Nanobody design against a DUF3088 family protein

The target is a DUF3088 family protein from Pseudomonadota, possibly a single domain of it: MTQKPVTKDTLFVLDPHNHIVDESPRFCPPCAMVTGYLHYYPEVAKQLDVITVSPVRPRRQIIEQIGEENQGSPVLILADESTVPDDIDVQLFDGRRFINESRAILKYLGQTYHAGLPL

The starting binder is a 118-residue nanobody: QVQLQESGGGLVQAGGSLRLSCAGSGRTSSIYGVAWFRQAPGKEREFVSSIEWEGGVTVYRDSVKGRFTIARDNAANAVYLQMNSLKPEDTAVYYCAAGRSYDSYNYWGQGTQVTVSS

This is the structural model for those sequences.
Amino acid sequence: MTQKPVTKDTLFVLDPHNHIVDESPRFCPPCAMVTGYLHYYPEVAKQLDVITVSPVRPRRQIIEQIGEENQGSPVLILADESTVPDDIDVQLFDGRRFINESRAILKYLGQTYHAGLPL
Amino acid sequence: QVQLQESGGGLVQAGGSLRLSCAGSGRTSSIYGVAWFRQAPGKEREFVSSIEWEGGVTVYRDSVKGRFTIARDNAANAVYLQMNSLKPEDTAVYYCAAGRSYDSYNYWGQGTQVTVSS
């Protein structure tokens, strides 16, 4: 199987709307953190493909890129040409690079796109 | 940075119970959640249950709902899976996994065998 190239850094976050668990609305707090960062730095958001997916498993759009075991959120799939600083914990699936921890995503975005860094 | 060790597996007759434990060591303070997965021979690894560390929100695979309970042991920095009303189809190697983000798993244990005889 030939993987399609990733030409822009691609961020997946979970849809906060209409997700009911035990009769209460629920949302993904680390997704909210990254979404809030993009609200602070909309120029960074313009550099990304931002994709919102349903919280319900399976998250097929994520699975297709980085496999069933890596369908957590938020996740940033790196463009094939992206340069990654040494101090970012990058994961691999079948040669595709991704960052699957919210603070590491923010650190990468701030360094790469020259915006704010997390405290 | 995080090491996980499962325990509590074994052989049990159908209808019986087992309690699995997942003990964590290393830099566990940044863990967002813990999950149990299982893998039967010739099958893909499948999600069983998860617990979020801060909110305590639990999720269960439909086929185990009402029979399995995931919980934290705050004093022991551990998570356990109480498995009741076990069925032969629950036979698998059970893995605990932990991650630093929602439903994301960066660290895995070695697994513990659960065998349910009819």
């Amino acid at each position: 199987m030939t993987q399609k190239p990733v030409t822009k850094d691609t961020l997946f976050v979970l849809d906060p709307h209409n997700h009911i668990v035990d009769e209460s609305p629920r949302f993904c707090p680390p997704c909210a953190m990254v979404t809030g960062y993009l609200h602070y730095y909309p120029e960074v958001a313009k550099q990304l493909d931002v994709i919102t997916v349903s919280p319900v498993r399976p998250r097929r759009q994520i699975i297709e890129q980085i496999g069933e075991e890596n369908q957590g959120s938020p996740v940033l799939i790196l463009a094939d040409e992206s340069t990654v600083p040494d101090d970012i914990d990058v994961q691999l699936f079948d040669g595709r690079r991704f960052i699957n921890e919210s603070r590491a995503i923010l650190k990468y975005l701030g360094q790469t796109y020259h915006a704010g860094l997390p405290l | 940075q995080v090491q996980l060790q499962e325990s509590g597996g074994g052989l049990v007759q159908a209808g019986g119970s087992l309690r699995l434990s997942c003990a964590g060591s290393g830099r566990t303070s940044s863990i967002y959640g813990v999950a149990w997965f299982r893998q039967a021979p010739g099958k893909e690894r499948e999600f069983v249950s998860s617990i979020e560390w801060e909110g305590g929100v639990t999720v269960y695979r439909d086929s185990v709902k009402g029979r399995f309970t995931i919980a934290r042991d705050n004093a022991a920095n551990a998570v356990y899976l109480q498995m009741n009303s076990l069925k032969p189809e629950d036979t698998a190697v059970y893995y605990c996994a932990a991650g630093r983000s929602y439903d994301s798993y960066n660290y895995w244990g070695q697994g513990t065998q659960v065998t349910v005889s009819s």

The site is mostly loops, including target R57 and R59, the stretch from E69 to P74, and N100 and E101, with L14 on a strand and P30 in a helix. Binder CDR3 makes most of the starting contacts, running along the backbone of target G72 and S73. Outside CDR3, binder Y32 rests on target P30, binder F47 lies against target R57, and binder R45 forms a salt bridge with target E69.

Every structure and every verdict on binding here comes from computation, not from experiment. Numbering is sequential along each chain and follows no antibody scheme. Replacements are always in the binder, and each round is compared with the parent, the best design up to that point.

Round 1. S101Y with D103G gives a far poorer predicted binder. In the parent, binder S101 hydrogen-bonds to the backbone of target S73, while binder D103 forms salt bridges with target R57 and R59 and pairs its backbone with target G72. The variant has no reliable pose. Glycine removes the charge and loosens the loop, and tyrosine may crowd the space serine occupies, but the two effects cannot be separated here.

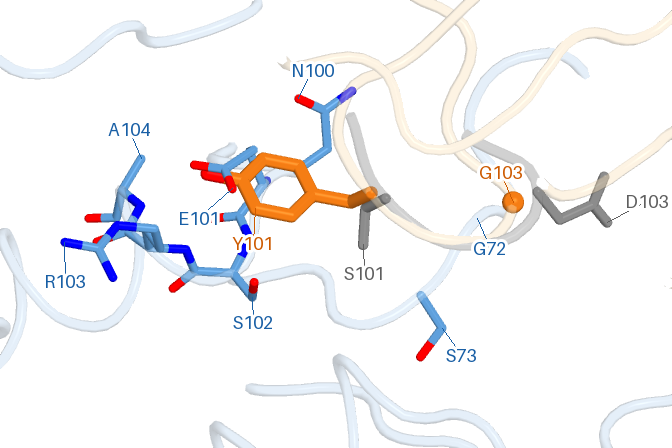
D103G and S101Y laid onto the parent's pose near target G72, S73, N100 and E101, with old side chains in gray, new ones in orange and target residues in blue. Dashes in these pictures mark polar contacts in a single prediction; the description keeps to bonds found in a majority of the models.

Round 2. V57A with Y102H is expected to reduce affinity. Binder V57, in CDR2, only grazes target R26, whereas binder Y102, in CDR3, packs against target L14 and C28 and shares a backbone hydrogen bond with target S73. The variant cannot be placed with confidence. A smaller, more polar ring may suit that nonpolar patch less well, though V57A could also contribute.

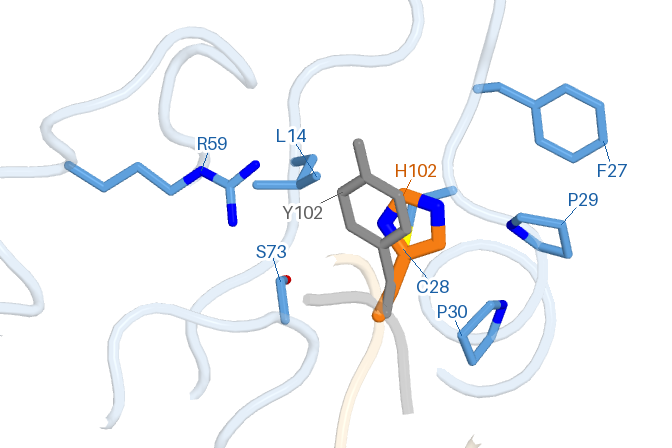
Y102H beside target L14, C28, P30 and S73.

Round 3. Y102K alone makes a much poorer predicted binder. The modelled complex is too uncertain to show what becomes of the contacts with target L14, C28 and S73. Lysine trades a broad ring for a flexible, positively charged chain, probably a bad match for a nonpolar patch with target R59 nearby.

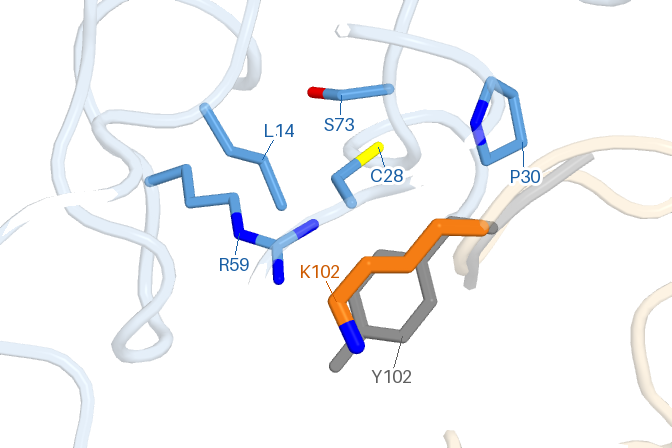
Y102K among target L14, C28, R59 and S73.

Round 4. S104Y lowers the predicted affinity. The small hydroxyl side chain of binder S104, in CDR3, hydrogen-bonds to target N100, and no dependable pose emerges with tyrosine. The large ring may lack room, and its hydroxyl sits too far from the backbone to stand in easily for serine's.

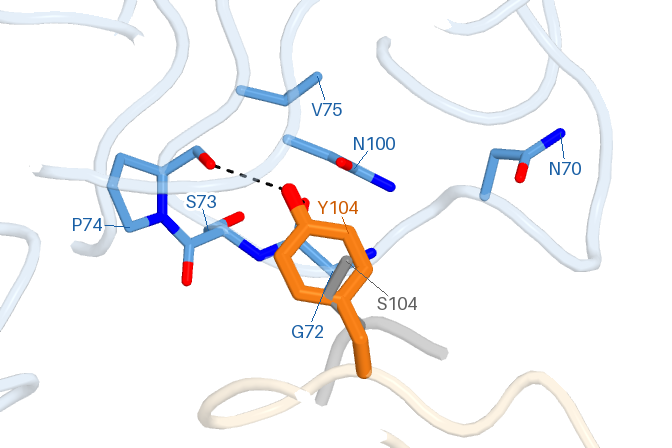
S104Y near target N70, G72, P74 and N100.

Round 5. With R100H, the nanobody is a poorer predicted binder. Binder R100, in CDR3, lies against target E101, while the histidine variant has no trustworthy placement. Histidine is shorter and mostly neutral, so it plausibly complements this acidic neighbour less well.

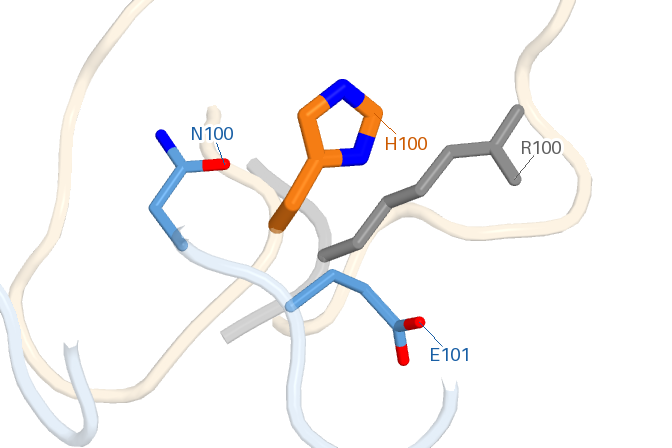
R100H next to target N100 and E101.

Round 6. Y102F is expected to reduce affinity. Phenylalanine keeps the ring that meets target L14 and C28 and removes only the hydroxyl, yet the pose becomes uncertain. The parent shows no hydrogen bond from that hydroxyl, so the contacts do not explain the loss.

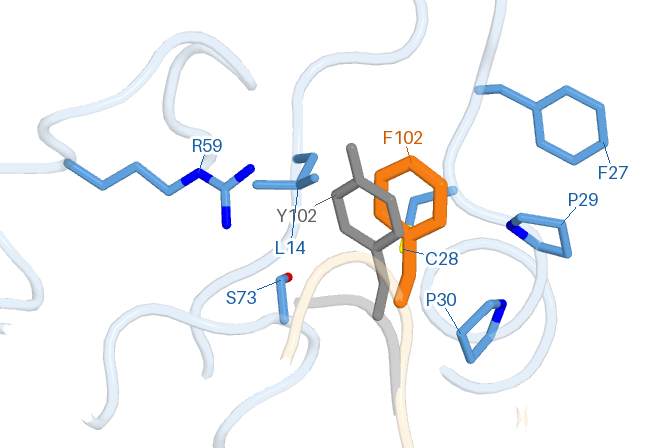
Y102F with target L14, F27, C28 and S73.

Round 7. S101N yields a far better predicted binder. Where serine bonded to the backbone of target S73, binder N101 packs against target S73, P74, N100 and E101 and hydrogen-bonds to the backbone of target P74, N100 and S102. An amide reaches farther than a hydroxyl and can both donate and accept, which probably lets it bridge these separate stretches of backbone. The gain comes even though binder Y102 loses its packing on target C28. S101N is carried forward.

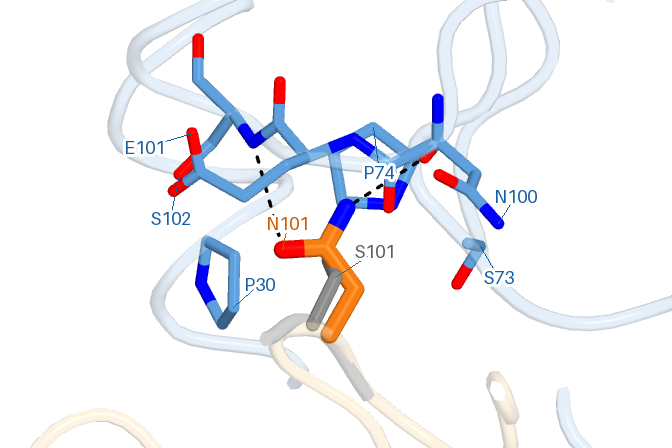
S101N among target S73, P74, N100, E101 and S102.

Round 8. Y102L is expected to reduce affinity sharply. Binder L102 keeps the backbone hydrogen bond to target S73 but loses the packing tyrosine had against target L14, and binder N101 no longer packs on target N100. In this setting the shorter side chain seems unable to reach L14, and the neighbouring residue may be unsettled as a result.

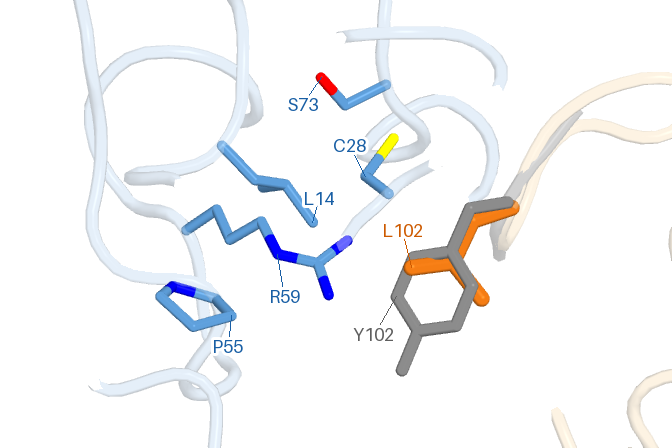
Y102L near target L14, C28, R59 and S73.

Round 9. Pairing Y102L with Y105R produces a far poorer predicted binder. Binder Y105, in CDR3, has only glancing contact with target R57 and E69, and the variant has no convincing pose. An arginine there might be drawn to E69 or repelled by R57. Y102L alone already causes a large predicted loss, so little can be concluded about position 105.

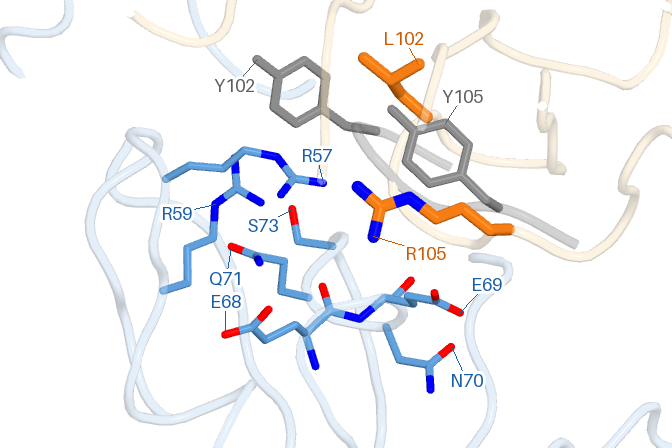
Y102L and Y105R laid onto the parent's pose, with target R57, R59, E69 and S73.

Round 10. G55S is expected to enhance affinity. This CDR2 position just brushes target R26, as glycine and as serine, so its own contacts do not account for the gain. Elsewhere, binder N101 picks up packing against target P30. Serine restricts the backbone more than glycine does and may subtly alter how the nanobody sits. G55S joins S101N in the parent.

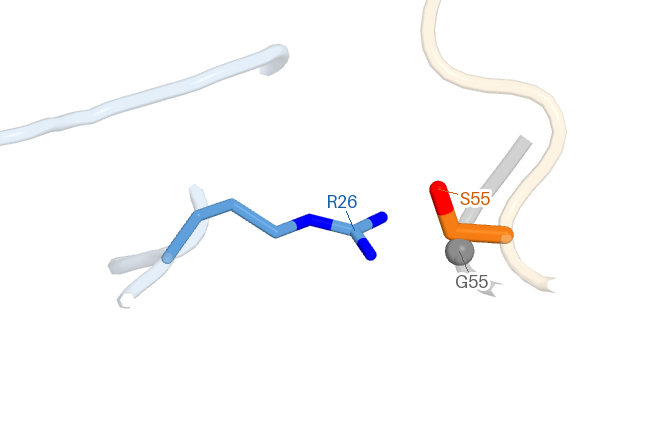
G55S beside target R26.

Round 11. N101A together with Y102L makes a much poorer predicted binder. In the current parent, binder N101 packs against target P30, P74 and E101 and bonds to the backbone of target S102, while binder Y102 contacts target L14 and S73. The variant's pose is unreliable. Alanine has no side-chain hydrogen bonds to offer, but its cost cannot be separated from that of the leucine.

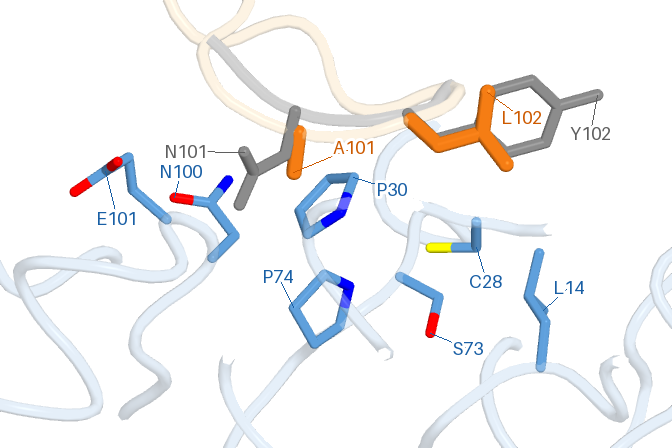
N101A and Y102L with target L14, C28, P30, P74 and E101.

Round 12. R100K leaves predicted affinity about the same. In this parent, binder R100 forms a salt bridge with target D89 as well as lying against target E101, and lysine keeps only the E101 contact. The salt bridge thus appears dispensable, and a long, positive side chain may be enough. The parent retains arginine.

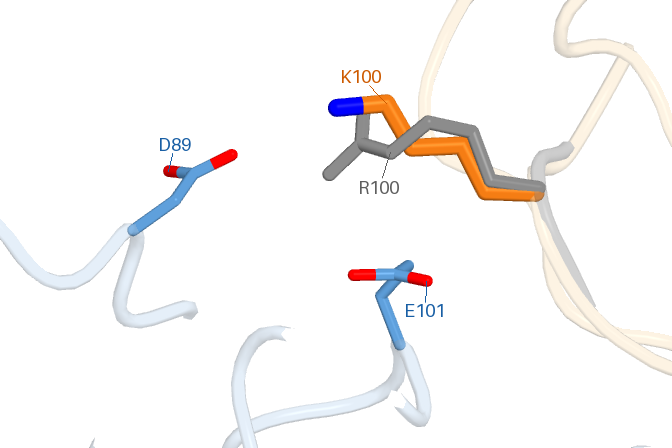
R100K near target D89 and E101.

Round 13. Combining R100K with Y102L is expected to reduce affinity greatly. Binder K100 again keeps target E101 and loses D89. Binder L102 holds its backbone bond to target S73 but packs on target C28 instead of L14, and binder S104 gains packing on target N100. Since R100K alone is neutral, the leucine is the likely cause, and touching C28 does not seem to compensate for leaving L14.

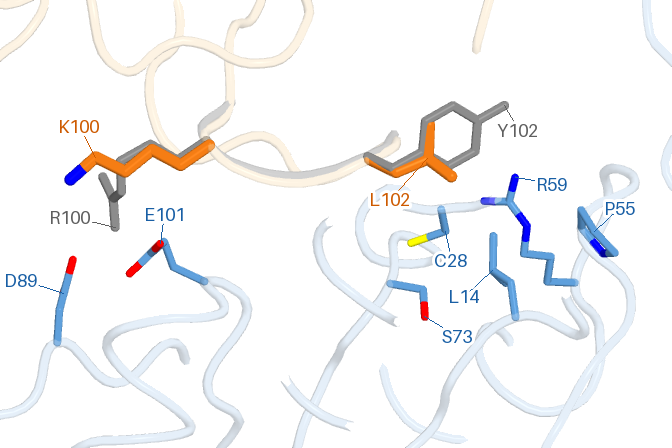
R100K and Y102L with target L14, C28, S73, D89 and E101.

Round 14. R100H with N106Q is a poorer predicted binder. Binder H100 packs against target N100 and E101 without the salt bridge to D89. In CDR3, binder N106 had hydrogen-bonded to target N100, but the longer Q106 only skims target E69, N70 and N100. The pose shifts: binder N101 gains contacts with target G72, and the backbone of binder D103 bonds to target R57. Meanwhile binder F47, V57 and N101 lose their packing on target R57, V21 and P30, respectively. The histidine is suspect after round 5, but either replacement could contribute.

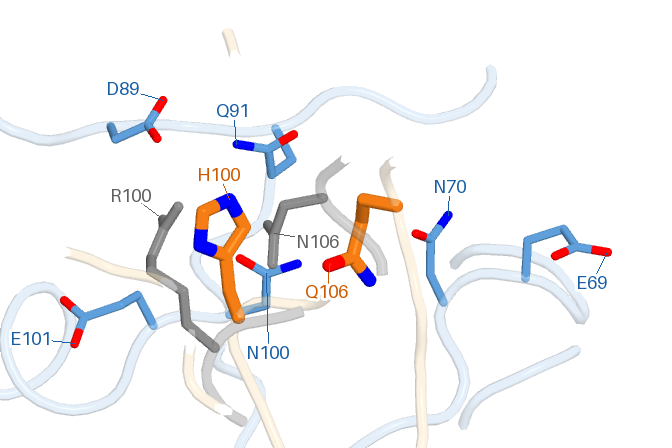
R100H and N106Q near target E69, N70, D89, N100 and E101.

Round 15. G33S with Y102L gives a better predicted binder. Position 33, in CDR1, has no lasting contact with the target before or after. Binder L102, however, now packs against both target L14 and C28 while keeping its backbone bond to S73. Binder Y32 gains packing on target P29, and binder N101 gains a hydrogen bond to target S102 while losing its contact with P30. Leucine fares badly in every earlier round that includes it, which suggests that S33 adjusts the loops so that it can reach L14. G33S is never tried alone, so the credit belongs to the pair, and both are carried forward.

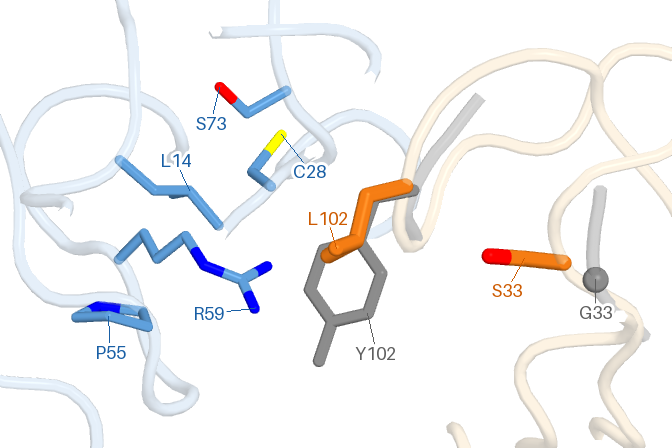
G33S and Y102L, with target L14, C28, R59 and S73.

Round 16. D103S is expected to reduce affinity by a wide margin. Binder D103 forms salt bridges with target R57 and R59, packs against R59 and shares a backbone hydrogen bond with target G72. With serine, no credible pose remains. Serine could in principle keep the backbone bond, so the missing negative charge is the likeliest cause, consistent with round 1.

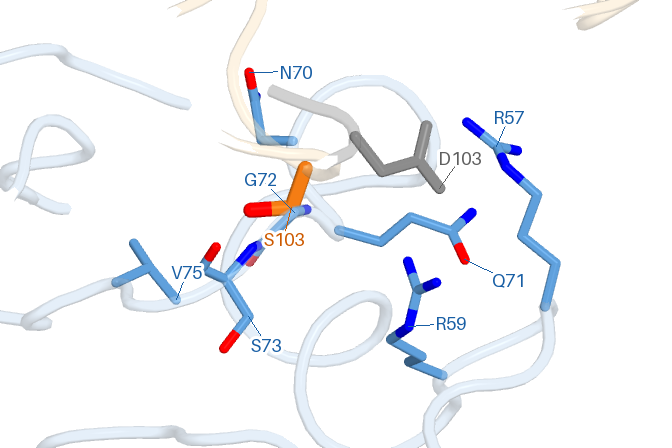
D103S laid onto the parent's pose near target R57, R59, G72 and S73.

The best design is that of round 15, carrying G33S, G55S, S101N and Y102L. It has a confidently modelled interface and is a far better predicted binder than the starting nanobody. Its sequence is: QVQLQESGGGLVQAGGSLRLSCAGSGRTSSIYSVAWFRQAPGKEREFVSSIEWESGVTVYRDSVKGRFTIARDNAANAVYLQMNSLKPEDTAVYYCAAGRNLDSYNYWGQGTQVTVSS

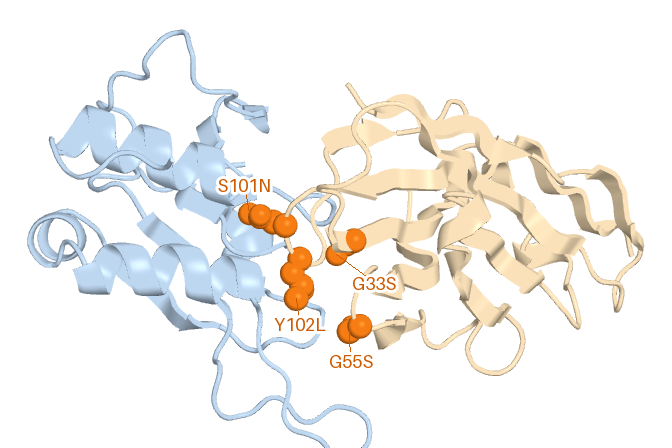
The whole final complex, with the target in pale blue, the binder in pale orange and the side chains that differ from the start as orange spheres.

For this target, the predictions favor an interface carried by binder positions 101 to 103, with the loop's backbone paired to target G72 and S73. Position 101 is best served by asparagine, whose compact amide bonds to the backbone of target P74, N100 and S102. Position 102 needs a hydrophobic side chain that reaches target L14: tyrosine serves with glycine at 33, and leucine only alongside S33. Position 103 calls for aspartate, facing target R57 and R59.

Around that core, the models favor arginine or lysine at binder 100 beside target E101, small polar residues at 104 and 106 near target N100, and serine at 55. Binder Y32 on target P29 and P30, V57 on V21 and R26, F47 on R57, and R45 and W108 at E69 complete the final interface, though none is tested individually. The predictions argue against removing the charge at 103, lysine at 102, histidine at 100 and a bulky ring at 104. Even phenylalanine at 102 is disfavored in the starting design, so a similar side chain there should not be assumed safe.